Engineer: A glutamate sits on a strand of our target, Protein pafB from Mycobacteriales, within reach of two antibody arginines. The target sequence is: MTPIGPAGATTVPAGVDLRSIVAQKVTEVPTGEQATVWVAEGRATALRRAGRSAGPRQLGGRDGEVIELEIRSSDRLAREITGYGADAIVLQPGSLRDDVLARLRAQAGALA

The starting antibody Fv, with its heavy (HC) and light (LC) chains each numbered sequentially, is: VH: EVQLVESGGGVVQPGGSLRLSCAASGFTFDSFRMSWIRQAPGKGLEWVSGITGSGDLIYYRDSVKGRFTISRDNSRKTLYLQMNSLRAEDTAVYYCARNGWLGGVRILFLYWGQGTTVTVSS VL: DIVMTQTPLSLPVTPGEPASISCRSNQDQLHSDDNTYVEWYLQKPGQSPRLLIYKDSKRFSGVPDRFSGSGAGTDFTLRISRVEAEDVGVYYCMQESVTQYTFGQGTKVDIK

The predicted pose of the binder on its target:
């Protein structure tokens, strides 16, 4: 067994797949949490490509689409979604939605 | 650890109703699409219904539309299948399943429960 | 509507021999991103189904490399390079679309 971890570590943490860490770590990340995000028609193209369509949906009188996305980094995803303004709206999870709303409010306050 | 535990199966007469439940734990329930899949005795797998994590979009196979209603209670981390106007052909083991993601790729039925048995007999 | 046709429906094999299972879709329209969304599942006797292959050809974590998937368009294949006794069970292909999800009829693999 090959030791894995920070410099000086001599044991493999419990529950870790050694093949994931040593030989195949790029393909076996275990943390795929998911977000559901509404995107306006014709907008947020990069976000649409990063996820999977769950079908068309009107929201606030606008045509759009619900996208299911992996949350690899909640912070990075929140920043990306915030950049689309009203063209991307987090439906779930509530924590991501609240984070995006807080960022949007902070941006509006800084411009005032 | 992701866990899915189905319940609510039983024996009913044709035309009867049952409500299935799937108790979920070990993950952020409202973040994931959930599905019901069934398997009649000695037969193959058949997708029945699905619902997005938010509950905004719902899907059914044609043969159950109008009779079955999928729903979720995200605060109780529970998926439901209300089955009305049951027929002999609805006899099956019913599984709940959760999607997942691996390296940016969605897997539709990554985690499965153990199933609950529904028998519709005259 | 989507129909997935598996052949053969019954596949008796000798341990150590290769096995091949075919799956054909009647769907003229595929998912909008040009990629096939075929998944393969194994249901061992008395167990719930489990994932083997996703996105046509990607092995799920822990699935032995004797399993491989291939295909494009409407024709897909699961191969087992050398069947082992633990591989008995029923194999299902499944095609995902935005609103419908269809399993093949299943292929029962058995040792004979």
């Amino acid at each position: 067994m090959t030791p894995i971890g920070p410099a000086g570590a001599t044991t493999v943490p419990a529950g870790v797949d050694l093949r994931s860490i040593v030989a195949q770590k790029v393909t076996e990340v275990p943390t795929g949490e998911q977000a559901t995000v509404w995107v306006a028609e014709g907008r947020a193209t990069a976000l649409r490509r990063a996820g999977r369509s769950a079908g068309p949906r009107q929201l606030g009188g606008r045509d759009g689409e619900v996208i299911e996305l992996e949350i690899r980094s909640s912070d990075r995803l929140a920043r990306e979604i915030t950049g689309y303004g009203a063209d991307a709206i987090v439906l779930q999870p509530g924590s991501l939605r609240d984070d995006v709303l807080a960022r949007l409010r902070a941006q509006a306050g800084a411009l005032a | 650890e992701v866990q899915l535990v189905e319940s609510g199966g039983g024996v009913v007469q044709p035309g009867g109703s049952l409500r299935l439940s799937c108790a979920a734990s070990g993950f952020t329930f409202d973040s994931f699409r959930m599905s019901w899949i069934r398997q009649a005795p000695g037969k193959g797998l058949e997708w029945v219904s699905g619902i997005t994590g938010s509950g905004d979009l719902i899907y059914y196979r044609d043969s159950v539309k109008g009779r079955f209603t999928i729903s979720r209670d995200n605060s109780r981390k529970t998926l439901y299948l209300q089955m009305n106007s049951l027929r002999a052909e609805d006899t099956a083991v019913y599984y709940c399943a959760r999607n997942g993601w691996l390296g940016g790729v969605r897997i539709l039925f990554l985690y499965w429960g153990q199933g609950t048995t529904v028998t519709v007999s005259s | 509507d989507i129909v997935m046709t598996q052949t053969p429906l019954s596949l008796p094999v000798t341990p150590g021999e290769p096995a091949s299972i075919s799956c054909r879709s009647n769907q003229d329209q595929l998912h909008s991103d040009d990629n096939t969304y075929v998944e393969w599942y194994l249901q061992k006797p008395g167990q719930s189904p489990r994932l083997l292959i996703y996105k046509d050809s990607k092995r799920f974590s822990g699935v032995p490399d004797r399993f491989s998937g291939s295909g494009a368009g409407t024709d897909f294949t699961l191969r087992i390079s050398r069947v082992e006794a633990e591989d008995v069970g029923v194999y299902y292909c499944m095609q995902e679309s935005v609103t419908q999800y269809t399993f093949g009829q299943g292929t029962k693999v058995d040792i004979k």

Analyst: That is target Glu68, paired with HC Arg33 and HC Arg106. Nearby, target Arg52 and Arg57 pair with LC Glu96 and HC Asp56, respectively. Every structure and binding effect here is predicted, not measured.

Engineer: The first step puts serine in place of HC Thr28, which grazes target Glu33, and tyrosine in place of HC Phe32, which rests against target Gly32, Glu33 and Gln34. Is affinity gained or lost?

Analyst: It is predicted to rise, making this the template, our best design so far. The pose shifts, and the tyrosine hydrogen-bonds to the backbone of target Gly32. Its added hydroxyl plausibly helps, though neither swap is tested alone.

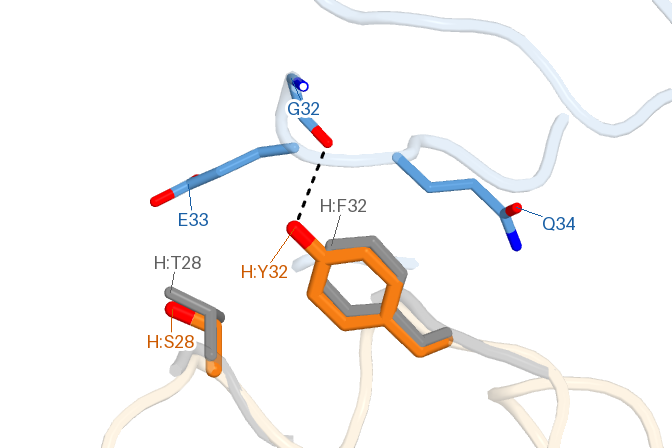
HC Thr28 to serine and HC Phe32 to tyrosine near target Gly32, Glu33 and Gln34, with old side chains gray, new ones orange and target residues blue. In every panel, a dashed line is a polar contact in that particular model; the description keeps to bonds found in a majority of the models.

Engineer: Next is isoleucine in place of HC Thr52, which brushes target Ala54 and Glu68, with glycine in place of LC Asp34, which has no steady contact. Does that damage binding?

Analyst: It does; predicted binding suffers, so the template stays. Isoleucine presses against target Glu68, the pose moves, and HC Arg106 loses its salt bridge there. HC Asn99 also loses its hydrogen bond to target Gln34. Either swap could be responsible.

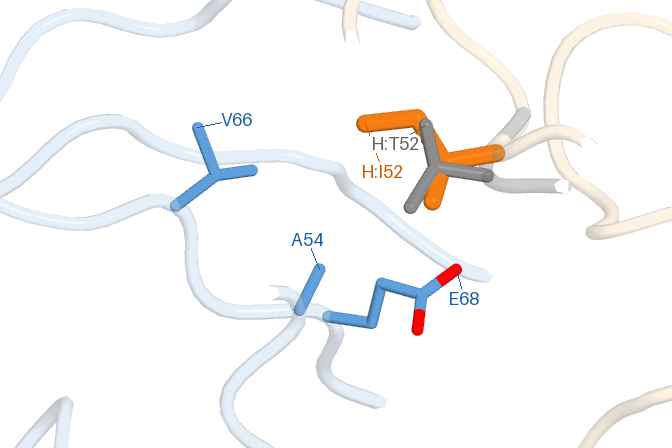
HC Thr52 to isoleucine near target Ala54, Val66 and Glu68.

Engineer: Take leucine in place of HC Asp56, the partner of target Arg57, and isoleucine in place of HC Gly104, whose backbone bonds to target Glu70. Would recognition be impaired?

Analyst: Severely, by prediction, with no reliable pose remaining. Leucine cannot form the salt bridge, and a branched side chain may distort the loop at the glycine.

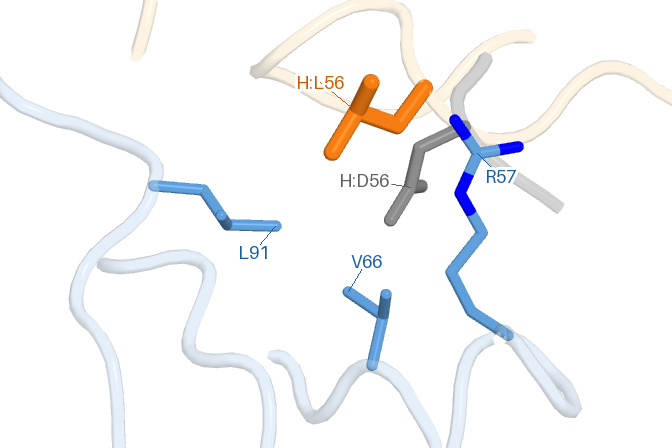
HC Asp56 to leucine near target Arg57, Val66 and Leu91.

Engineer: Consider alanine in place of HC Arg33, which pairs with target Glu68, and aspartate in place of LC Asn35, which has no lasting contact. Is the effect positive, negative or null?

Analyst: Strongly negative in the model, and the complex becomes uncertain. Removing a charge partner of target Glu68 is the likelier cause, but the aspartate may contribute.

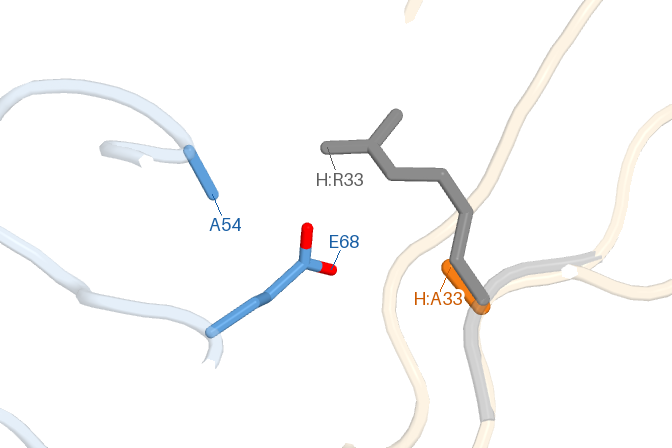
HC Arg33 to alanine near target Ala54 and Glu68, overlaid on the earlier pose.

Engineer: True or false: arginine in place of LC Gln29, which makes no steady contact, strengthens binding.

Analyst: False; predicted binding gets far weaker, with no dependable pose. The contacts do not explain it.

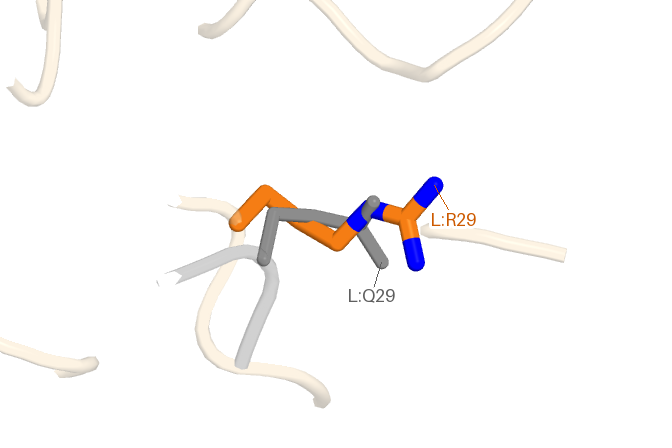
LC Gln29 to arginine, overlaid on the earlier pose, with no target residue close enough to draw.

Engineer: Now phenylalanine in place of HC Leu110, which has no stable contact, and arginine in place of LC Glu96, the partner of target Arg52. Gain or loss?

Analyst: A large predicted loss, and no convincing pose. Turning an attractive pair into two positive charges probably hurts, although the phenylalanine's share is unknown.

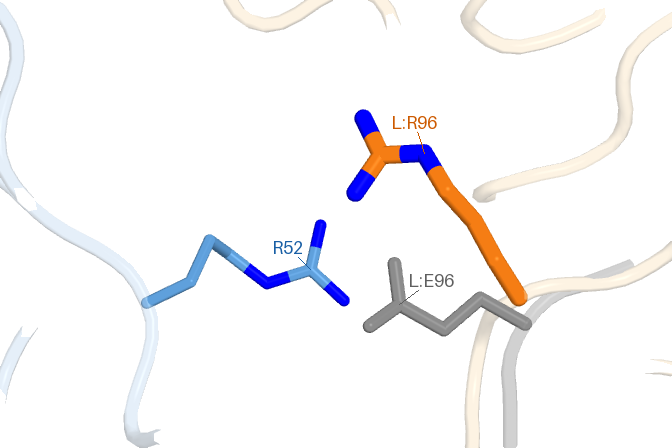
LC Glu96 to arginine near target Arg52, overlaid on the earlier pose.

Engineer: What about arginine in place of HC Ser31, now grazing target Gln34 and Pro93, and glutamine in place of HC Tyr32, which bonds to target Gly32 and lies against Glu33 and Gln34? Is binding harmed?

Analyst: Badly, in the prediction, and the antibody finds no trustworthy placement. Arginine may crowd the site, while glutamine gives up the ring's broad packing surface. The template stands.

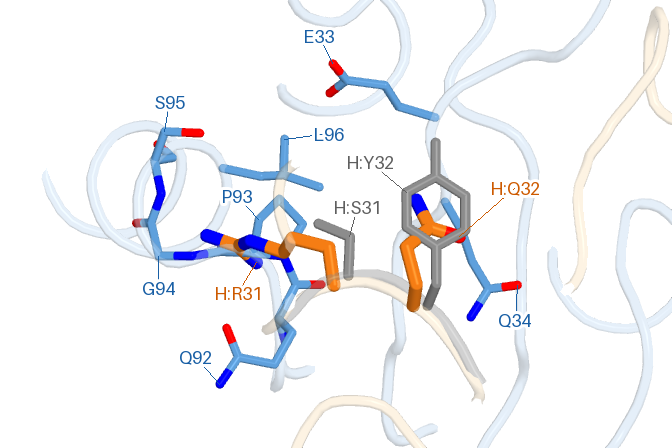
HC Ser31 to arginine and HC Tyr32 to glutamine near target Glu33, Gln34 and Pro93, overlaid on the earlier pose.

Engineer: This step puts alanine in place of HC Gly53, which skims target Thr36 and Gln92, and isoleucine in place of HC Leu102, which leans on target Pro30. Would that impair recognition?

Analyst: No, recognition is expected to improve, and both swaps enter the template. Alanine packs against target Gln92, isoleucine stays on Pro30, and HC Leu110 joins it. The added methyl may fill a small gap, but the credit cannot be divided.

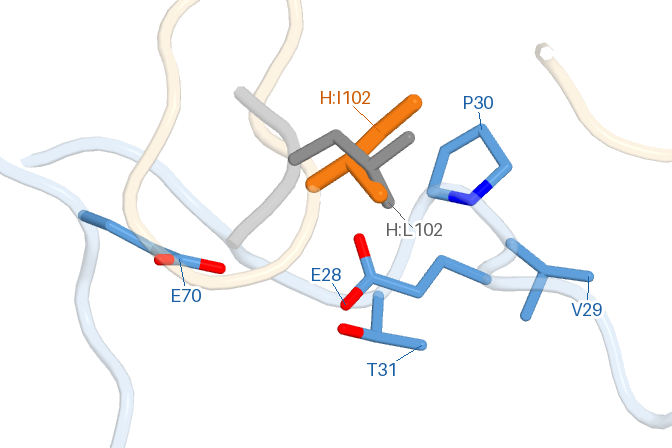
HC Leu102 to isoleucine near target Val29, Pro30 and Thr31.

Engineer: Then glutamate in place of HC Ile102, on target Pro30, and threonine in place of HC Val105, which has no steady contact. What is the effect on affinity?

Analyst: Sharply negative, as computed. In a shifted pose, glutamate only grazes target Gly32 and threonine only grazes Glu70. HC Trp101 loses its packing on target Glu68, and HC Arg106 its salt bridge. A charge probably suits the proline's nonpolar surface poorly.

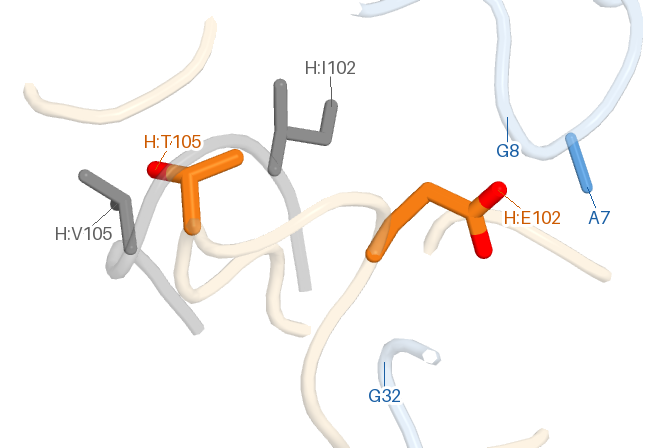
HC Ile102 to glutamate and HC Val105 to threonine near target Ala7, Gly8 and Gly32, with the old binder overlaid on the new pose.

Engineer: True or false: isoleucine in place of HC Thr52, this time alone, strengthens binding. The threonine still brushes target Ala54 and Glu68.

Analyst: True, predicted binding improves, and this becomes the template. Isoleucine lightly touches target Thr36, Ala54, Val66 and Glu68, perhaps suiting that partly nonpolar patch. HC Asp30 and HC Ser31 gain bonds to the target backbone, though HC Asn99 releases target Gln34. The earlier loss may reflect the accompanying LC glycine or the older template.

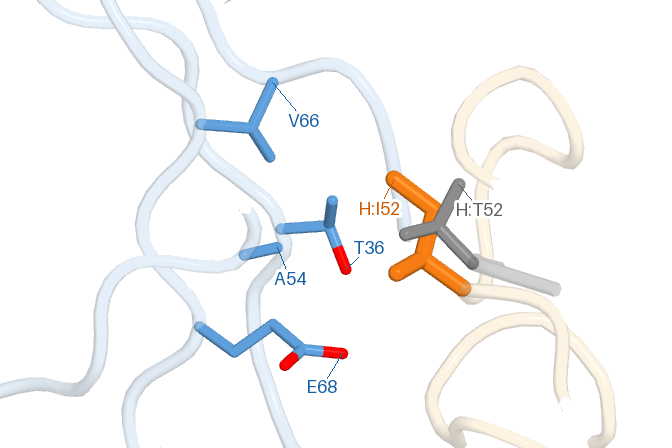
HC Thr52 to isoleucine near target Thr36, Ala54, Val66 and Glu68.

Engineer: On this template, does arginine in place of LC Gln29, still without steady contact, gain or lose affinity?

Analyst: Neither; modelled affinity is about conserved, and the swap is not kept. The arginine finds no partner, the pose shifts, and HC Arg106 stops packing against target Arg52. The earlier collapse may depend on the surrounding sequence.

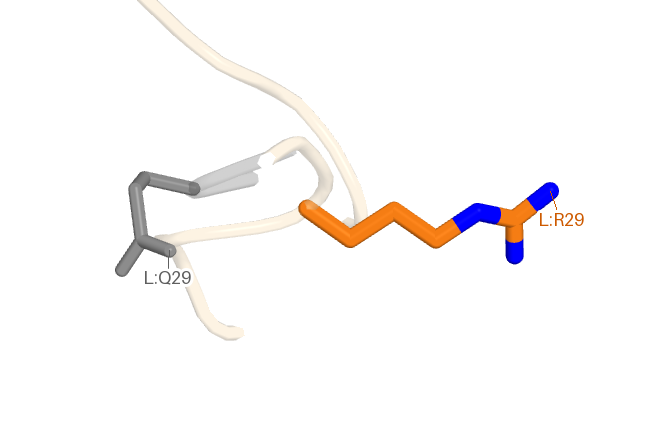
LC Gln29 to arginine, with the old binder overlaid on the new pose and no target residue close enough to draw.

Engineer: Take serine in place of both HC Asp30, which touches target Pro93 and bonds to the Gly94 backbone, and HC Asp56, paired with target Arg57. Does binding suffer?

Analyst: Greatly, by prediction. The pose moves, and HC Ser30 merely brushes target Gln92. HC Ser56 still touches target Arg57 but cannot form a salt bridge. Both variants lacking that acid fare badly, suggesting it matters, though each carries another swap.

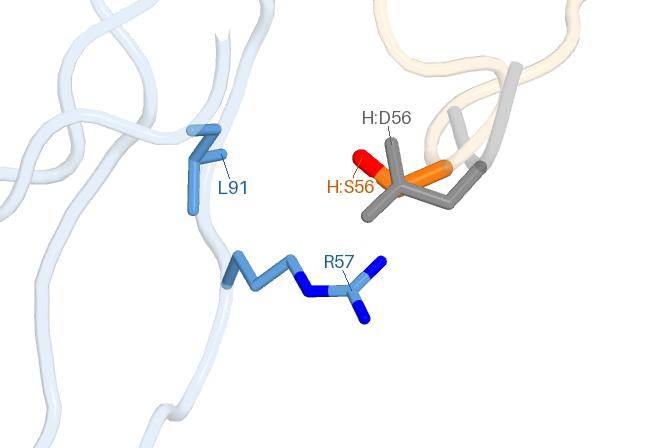
HC Asp56 to serine near target Arg57 and Leu91, with the old binder overlaid on the new pose.

Engineer: Would recognition be impaired by tyrosine in place of HC Gly104, bonded to target Glu70, plus valine in place of HC Leu110, now without steady contact?

Analyst: Yes, heavily, in the model. The pose shifts, tyrosine only skims target Arg72, and the backbone bond is gone. HC Trp101 also loses its hydrogen bond to target Gln34. As with isoleucine here, bulk may disturb a loop that relies on glycine's flexibility.

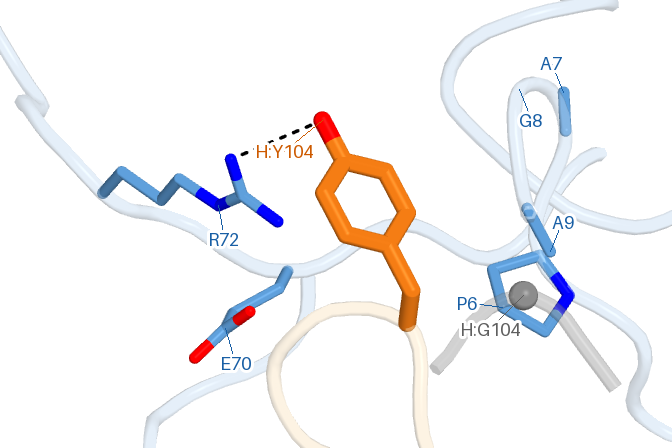
HC Gly104 to tyrosine near target Ala7, Gly8, Glu70 and Arg72.

Engineer: LC His31 starts out bonded to target Arg52 but has no steady contact in the template. Is glutamine in its place positive, negative or null?

Analyst: Essentially null for predicted affinity, so the template stays. Glutamine makes no lasting contact either, which probably explains the tolerance.

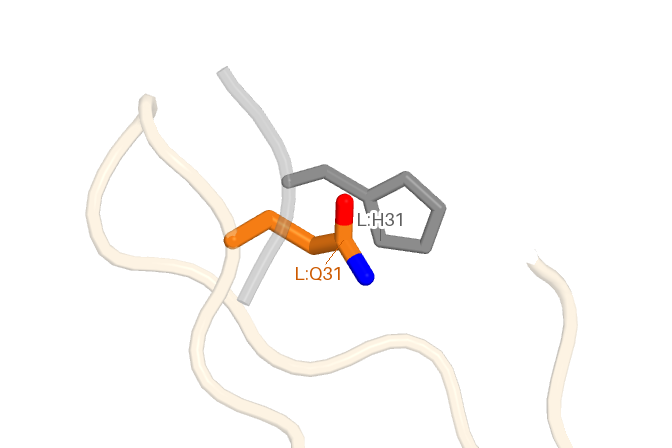
LC His31 to glutamine, with the old binder overlaid on the new pose and no target residue close enough to draw.

Engineer: True or false: serine in place of both HC Leu108 and LC Gln100, neither in steady contact, strengthens binding.

Analyst: True, computed binding improves, and both are kept. Neither serine holds the target, so the effect is presumably indirect. The pose shifts, restoring HC Asn99's bond to target Gln34 and LC Tyr37's packing on target Arg52, while HC Ser31 loses contacts.

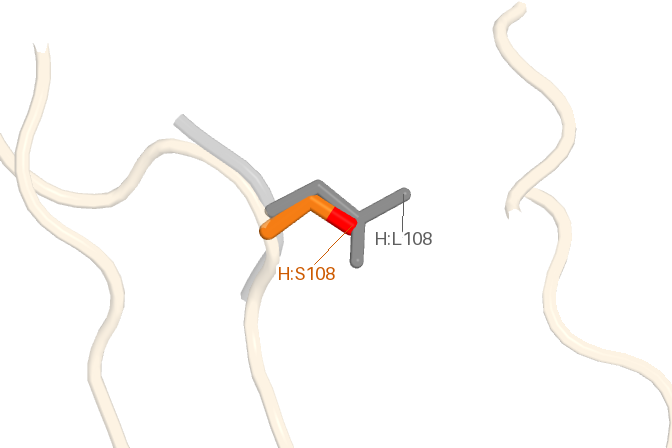
HC Leu108 to serine, with no target residue close enough to draw.

Engineer: Which design is best overall?

Analyst: That last one, predicted to bind far better than the start. It carries HC Ser28, Tyr32, Ile52, Ala53, Ile102 and Ser108, plus LC Ser100. Its sequence is: VH: EVQLVESGGGVVQPGGSLRLSCAASGFSFDSYRMSWIRQAPGKGLEWVSGIIASGDLIYYRDSVKGRFTISRDNSRKTLYLQMNSLRAEDTAVYYCARNGWIGGVRISFLYWGQGTTVTVSS VL: DIVMTQTPLSLPVTPGEPASISCRSNQDQLHSDDNTYVEWYLQKPGQSPRLLIYKDSKRFSGVPDRFSGSGAGTDFTLRISRVEAEDVGVYYCMQESVTSYTFGQGTKVDIK

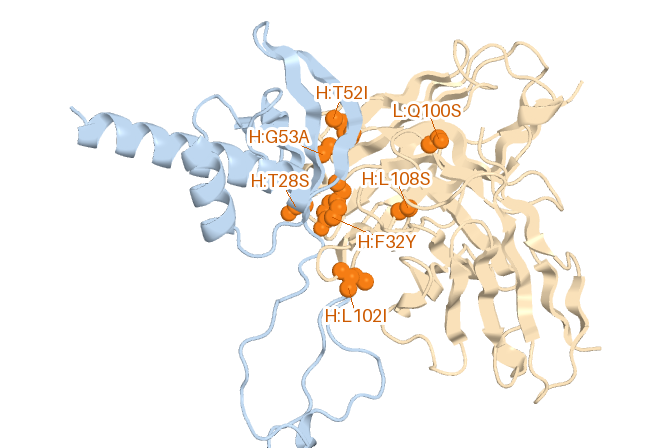
The final complex, with the target pale blue, the binder pale orange and side chains that differ from the start as orange spheres.

Engineer: So what does this target want from a binder?

Analyst: The predictions favor complementary charges: HC Arg33 and HC Arg106 for target Glu68, HC Asp56 for target Arg57, and LC Glu96 for target Arg52. They favor aromatic rings, with HC Trp101 across target Gln34 and Glu68 through Glu70, HC Tyr32 bonding to the backbone at target Gly32 and Glu33, and HC Tyr59 to that of target Ala54. HC Asp30 adds a bond to target Gly94.

Modest nonpolar side chains suit HC positions 52, 53, 57 and 102, while HC Gly104 lets the backbone meet target Glu70. The predictions argue against removing or reversing the paired charges, adding bulk at HC 104, or placing an acid at HC 102, though these warnings all rest on paired swaps.